Mutating a minibinder against a DUF447 protein

The target was a DUF447 domain-containing protein from Planctomycetota.

Target sequence: MILEGLLTTRTADDDVHIAAMGPEVADPRSMTHLILKPFQGSRTGSLLTSQSEGVFHLTDDVLLFAKAVTGMPDKLPQTRPADTVSGWILEDACEAFEFRIEKADTTGERCRLHARIQKSHFNRPFRGFNRAAHAVIEAAILFSRLHLLDAEDVQRQLESLRPLVTKTAGEQEQQAFDLILDQTEKRSFKPTT

Starting binder: NDDEPNVSDAALRKEEYEYSGEFIARLFIRRAKRMLRAAGGESPELKEHLAFLRADLARIRAQ

A model of the two together, with the target as the first chain:
């Protein structure tokens, strides 16, 4: 199955690189391994293949997820050094999983990286299902594919998600959805004629 | 240079589970450059939009 979360890697300058990531997992109740599939040409893919380690996070903070996808329009979240790997833990995540890559297939345009979890951290419980949070994740994925999609189809899909946010969002979920809409508008070319 | 990703459209159309602000910003730049080439390189509106996208990528990288 796929778990949507946030992956952090240490940059060459000891900074944090954050990417949204959906690793394959065999059993989310017993997190032992991850299959990571970054793009070969991405910064995440390059850092993971050169350093062979990082931290994967589960979180219900969809505002942070939306910020990671849209390029963090403000300052980075609070972090601390990982215990067993060269990497950064997001302090406000629900759970964090320090990992090392045991096997890498980098021959395609998409890497296939087999990672073993070295250490797991629990910070706080996941808040459970919220349809607005789900809609934010879908909107973020749609945003990441806008360069391939027709503008009318994108608008239709975003409008289909809006009732989920209107009906069930708290402040953070509304802010996250609005951020994605704002960035969709700004990044889309709109001729004046 | 490195303002565009070296990934085919076919690979991007498969469901992918990596989404970073830097990578996505580079995808928008690639699309805008393709649109500018299709317009014969002479669209002031596309040039202004491309300048905005490049400034946005630079801001993301400075974080």

All structures here, and all verdicts on binding, were computed rather than measured.

The first step gave the binder aspartate in place of Arg13, glutamine in place of Asp56 and leucine in place of Gln63. On the target, the old residues had respectively touched Leu148, formed a salt bridge with Arg187, and hydrogen-bonded to the Gly71 and Met72 backbone. Introducing these mutations left predicted affinity about unchanged. Asp13 paired with target Arg145, Gln56 bonded to target Gln183 and Arg187, and Leu63 lay against target Pro73. Gains and losses may have balanced, and the starting binder remained the working design.

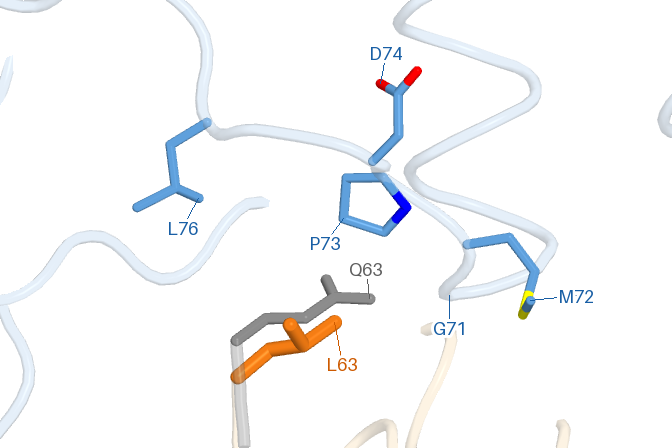
Leucine (orange) in place of Gln63 (gray), with target Gly71, Met72 and Pro73 (blue). The close-ups each come from a single predicted structure, whose polar contacts are dashed; the discussion ignores those that don't recur across predictions.

Next came lysine in place of Glu45, which contacted target Phe189 and Thr192, and arginine in place of Asp56, the partner of target Arg187. These likely made the binder much looser than the working design. No reliable complex emerged, though repulsion between the new arginine and Arg187 is a plausible cause.

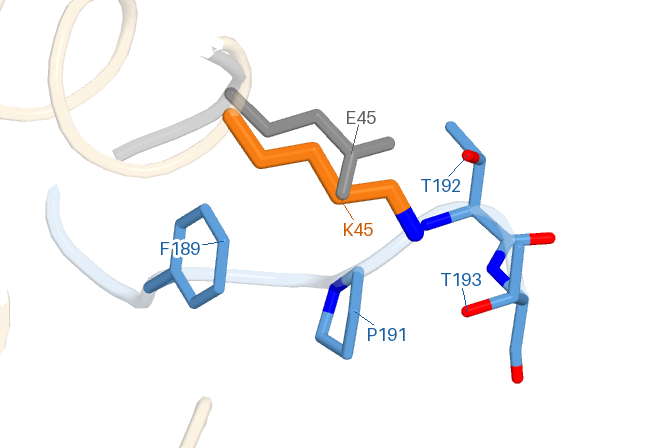
Lysine in place of Glu45, with target Phe189 and Thr192.

The third step put glutamate in place of Arg13, beside target Leu148, and proline in place of Gly21, whose backbone bonded to that of target Ala68. The variant showed essentially no change in computed affinity and was set aside. Glu13 still touched Leu148, while Pro21 traded the backbone bond for contact with target Gly71, suggesting that bond was dispensable.

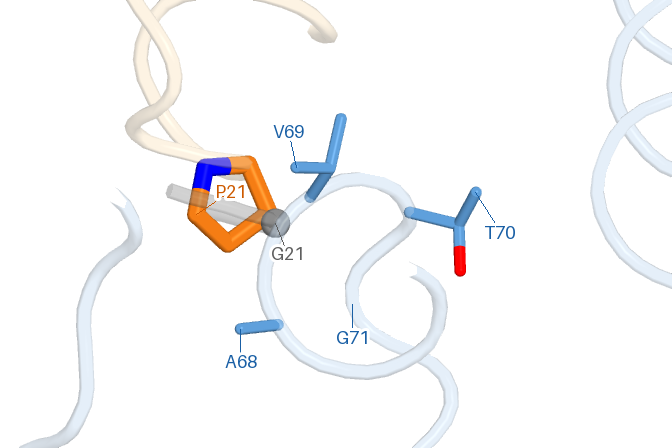
Proline in place of Gly21, with target Ala68 through Gly71.

Valine in place of Asp9 came with histidine in place of Phe23. Asp9 had rested on target Leu148, and Phe23 on target Phe39 and Ser42. Introducing the pair sharply decreased predicted affinity and left the binder's position uncertain. Polar histidine may be a poorer partner for Phe39, though valine could share the blame.

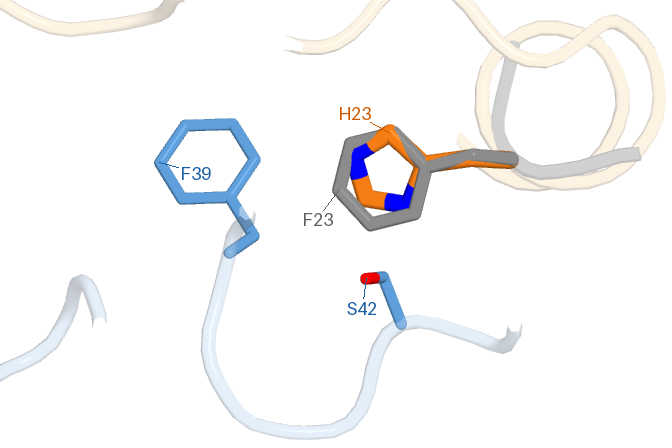
Histidine in place of Phe23, with target Phe39 and Ser42.

The fifth step tried glutamate in place of Leu12, which also leaned on target Phe39, and lysine in place of Arg26, which grazed target Gly41. The result was likely a far looser binder, with no dependable placement. Since lysine preserves arginine's charge, the stronger suspect is the carboxylate introduced at a hydrophobic contact.

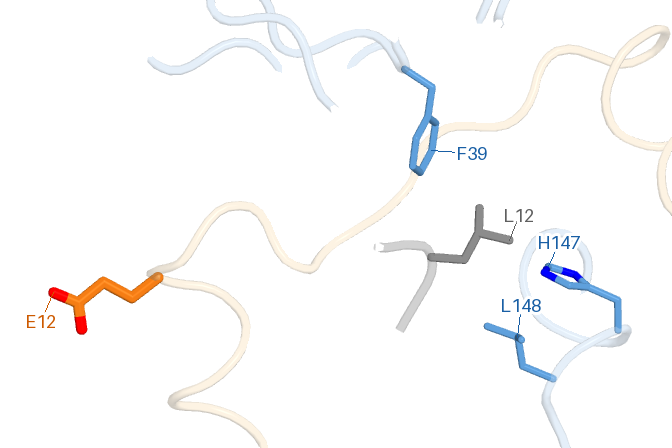
Glutamate in place of Leu12, with target Phe39, His147 and Leu148.

Then came leucine in place of Glu22, which brushed target Arg43, and alanine in place of Leu27, which sat against target His147. This variant registered a large loss in modelled affinity and could not be placed reliably. Alanine may be too short to reach His147, and any attraction to Arg43 would also have gone.

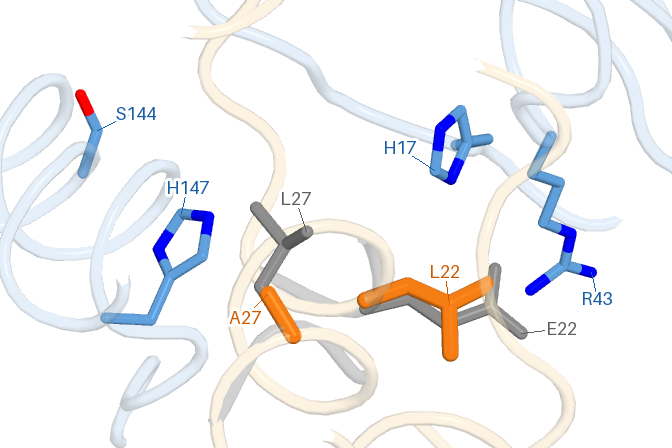
Alanine in place of Leu27 and leucine in place of Glu22, with target Arg43 and His147.

The same contacts were probed with lysine in place of Glu22 and tyrosine in place of Leu27. Introducing these greatly decreased predicted affinity, again without a trustworthy structure. Position 27 may need roughly leucine's size, or the acid at 22 may matter more than its faint contact suggested. Neither step separated these possibilities.

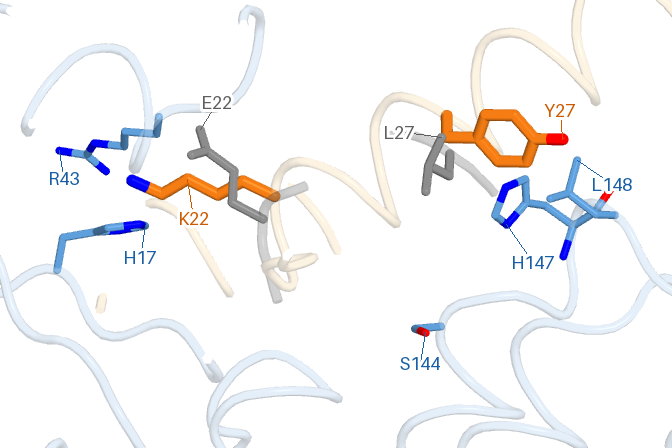
Tyrosine in place of Leu27 and lysine in place of Glu22, with target Arg43 and His147.

The eighth step put tyrosine in place of Glu16, which skimmed target Arg110, and phenylalanine in place of Glu18. Glu18 had nestled against the target's Met21 and Pro38, hydrogen-bonding to its Ser42, Thr44 and Phe39 backbone. The mutations likely made the binder much looser, and its position was unresolved. A phenyl ring cannot replace those hydrogen bonds, which probably contributed.

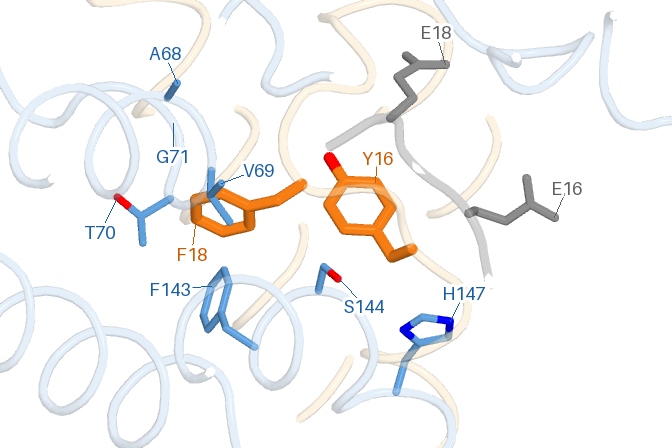
Phenylalanine in place of Glu18 and tyrosine in place of Glu16, with target Val69, Phe143 and Ser144.

Glycine in place of Glu16, near target Arg110, was paired with phenylalanine in place of His49, which touched target Arg187 and Phe189 and bonded to the Arg187 backbone. The variant showed a gain in predicted affinity and became the working design. Phe49, on the binder's third helix, gave up the hydrogen bond but lay across target Arg187, Ser188 and Phe189, while Gly16 still only skimmed Arg110. A more hydrophobic ring may suit that patch, though extra loop flexibility from glycine could also have helped.

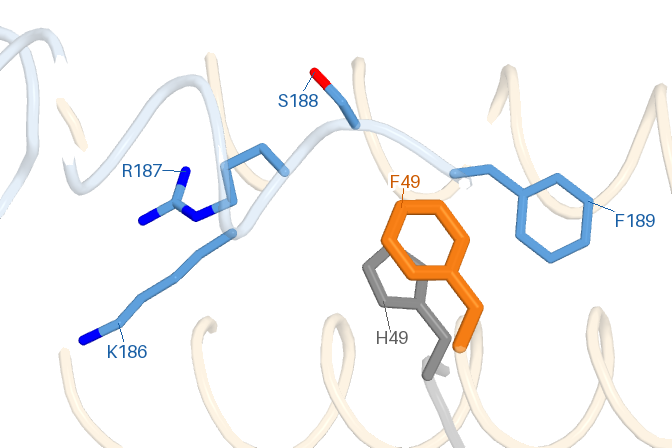
Phenylalanine in place of His49, with target Arg187, Ser188 and Phe189.

The tenth step tried proline in place of Glu15, whose backbone bonded to target Arg110, and lysine in place of Arg31, which touched target His147 and bonded to the backbone of target Leu146 and Leu149. Introducing them left computed affinity much the same, and neither was kept. Pro15 preserved its bond, while Lys31 retained only the His147 contact, so arginine's hydrogen bonds seemed expendable.

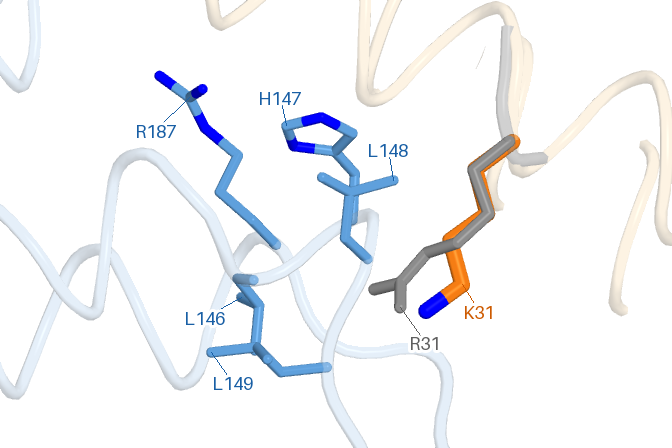
Lysine in place of Arg31, with target Leu146, His147 and Leu149.

Next were leucine in place of Ser8, which hydrogen-bonded to target Glu109, and threonine in place of Gly21, the backbone partner of target Ala68. These likely made the binder far looser than the working design, with no convincing complex. Leucine lacks serine's hydroxyl, and branched threonine might crowd the start of the binder's second helix.

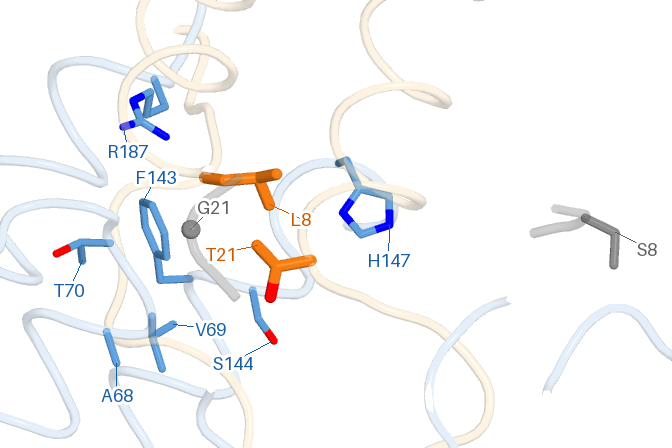
Threonine in place of Gly21 and leucine in place of Ser8, with target Ala68, Val69 and Thr70.

The twelfth step put arginine in place of Tyr17, by then resting on target Lys37 and Arg110, and alanine in place of Gly21, still bonded to target Ala68. The prediction was a gain in affinity, and both joined the working design. Arg17 made a backbone-to-backbone bond with target Gly22, touched target Phe39 and hydrogen-bonded to target Ser144, although it approached the like charge of target Arg145. Ala21 lost the Ala68 bond and made only glancing contacts. Firmer anchoring of the binder's loop may explain the gain, but neither mutation was tested alone.

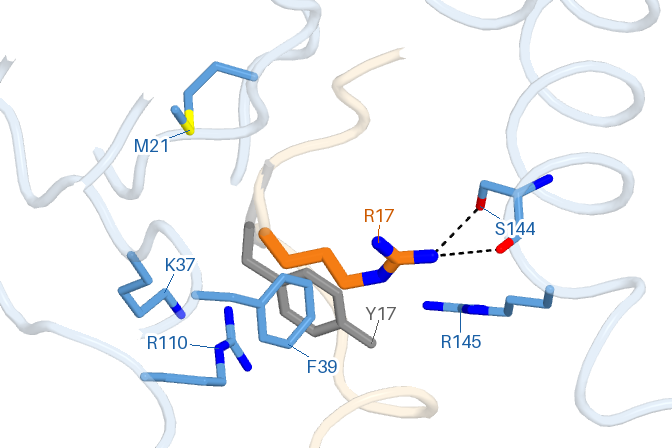
Arginine in place of Tyr17, with target Lys37, Phe39, Ser144 and Arg145.

Phenylalanine in place of Ala11 followed, with lysine in place of Tyr19. Ala11 had sat against target Glu109 and Arg110, while Tyr19 touched target Ala20 and Ile141 and paired with the Ala20 backbone. Introducing these steeply decreased predicted affinity, leaving no clear binding position. Phenylalanine may have been too bulky, or lysine's charge unwelcome on a nonpolar surface.

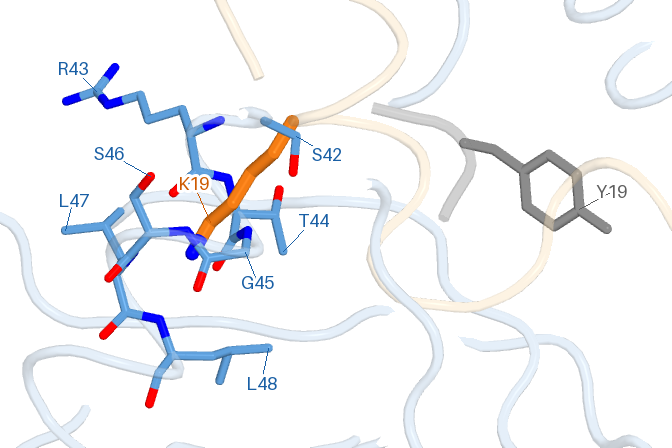
Lysine in place of Tyr19, with target Ser42 through Leu48.

The fourteenth step combined aspartate in place of Ser20, which lightly touched target Thr44 and its surroundings, with lysine in place of Arg31, the contact for target Leu146, His147 and Leu149. The binder was likely neither tighter nor looser, so the working design stood. Asp20 hydrogen-bonded to Thr44, and Lys31 kept arginine's contacts. Bonds lost elsewhere, to target Arg110 and Arg145, may have offset the new ones.

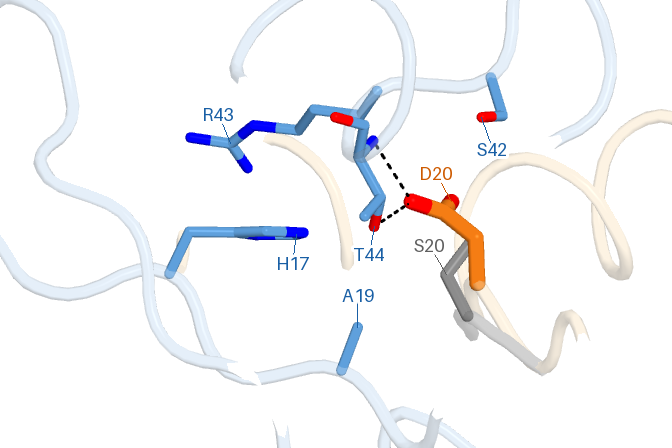
Aspartate in place of Ser20, with target His17, Ser42 and Thr44.

Then came leucine in place of Phe28, which lay among target Phe143, Leu146, His147 and Arg187, and isoleucine in place of Met35, which met target Phe189. The variant showed a large loss in computed affinity and had no reliable structure. Both mutations preserve hydrophobic character, so shape or reach may have mattered, but the contacts do not settle it.

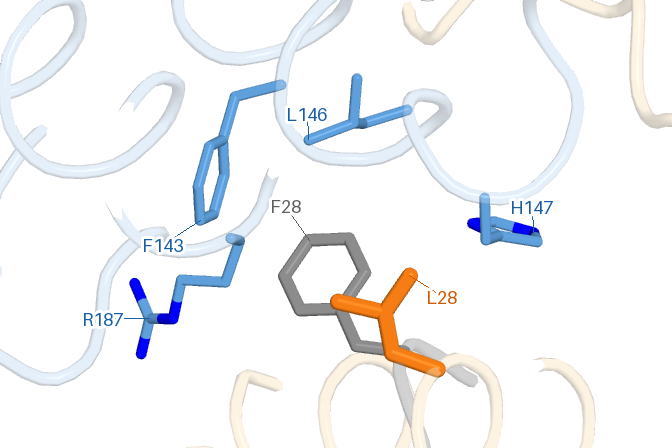
Leucine in place of Phe28, with target Phe143, Leu146 and Arg187.

The sixteenth step put leucine in place of Glu18, the hydrogen-bond partner of target Phe39, Ser42 and Thr44, and valine in place of Leu46, which touched target Phe189. Introducing them strongly decreased modelled affinity, and the complex became uncertain. A second failure with a nonpolar residue at 18 pointed to its polar bonds, although shorter valine may also have hurt.

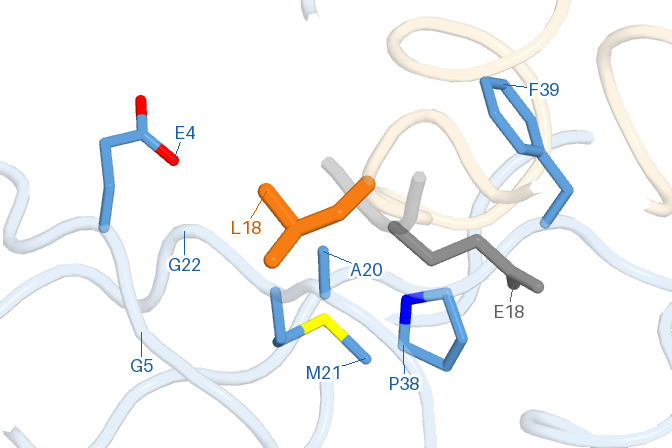
Leucine in place of Glu18, with target Met21, Pro38 and Phe39.

Histidine in place of Lys14, whose backbone bonded to target Arg145, came with tryptophan in place of Glu22, near target Arg43. These likely made the binder much looser, and it could not be positioned with confidence. Every variant lacking Glu22 had fared badly, hinting at a useful attraction to Arg43, though each carried another mutation.

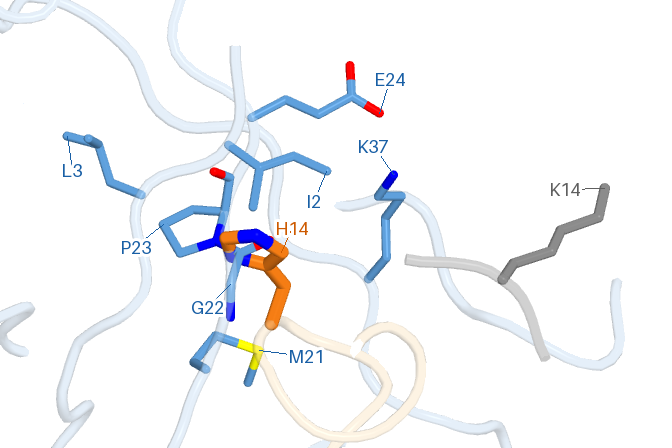
Histidine in place of Lys14, with target Ile2, Gly22, Glu24 and Lys37.

The eighteenth step tried aspartate in place of Ser20, glutamate in place of Phe28 and glutamate in place of Asp56. Ser20 had grazed target Thr44, Phe28 had touched target Phe143, Leu146, His147 and Arg187, and Asp56 had held the salt bridge to Arg187. The variant gave a gain in predicted affinity, and all three were kept. Asp20 hydrogen-bonded to target His17 and Thr44, Glu28 took over the salt bridge, and Glu56 hardly reached the target. Binder Arg17 also moved clear of target Arg145. The new polar contacts may have outweighed the lost aromatic packing, but no single mutation can be credited.

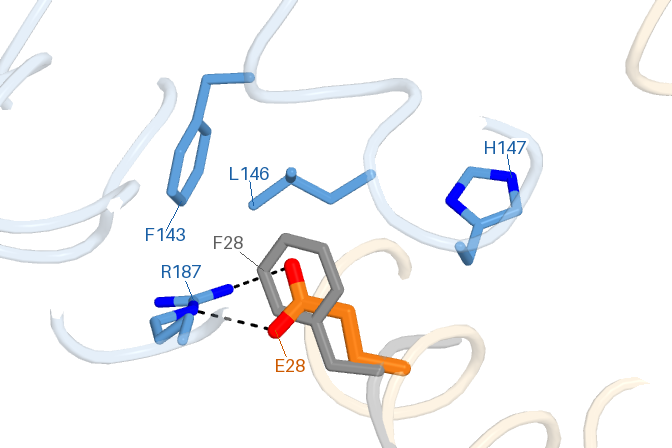
Glutamate in place of Phe28, with target Phe143, Leu146 and Arg187.

That design was the best overall and was predicted to bind far better than the start. It carried Gly16, Arg17, Asp20, Ala21, Glu28, Phe49 and Glu56.

Final binder: NDDEPNVSDAALRKEGREYDAEFIARLEIRRAKRMLRAAGGESPELKEFLAFLRAELARIRAQ

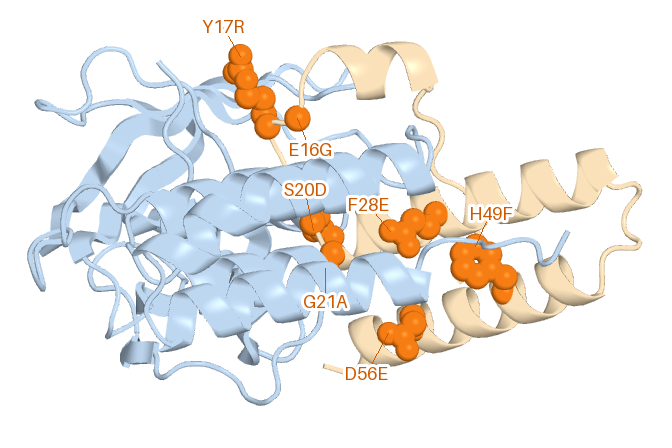
The final complex, with the target pale blue, the binder pale orange and the mutated side chains as orange spheres.

Because mutations came in groups, the lessons for individual positions are inferences. The predictions favor a binder loop held by backbone bonds from positions 17 and 19 to target Gly22 and Ala20, with arginine at 17, tyrosine at 19, and acids at 18 and 20 facing target Ser42 and Thr44. They favor hydrophobic side chains at binder positions 12 and 23 against target Phe39, at 27 against target His147, and at 35, 46 and 49 around target Phe189. An acid at 28 or 56 suits target Arg187, while binder positions 13, 15, 31 and 63 allow some variety.

The predictions disfavor nonpolar residues at binder position 18, charges at 12 or 19, positive charges at 45 and 56 together, and removing Glu22. They also counsel caution in reshaping the hydrophobic contacts, even with apparently conservative mutations.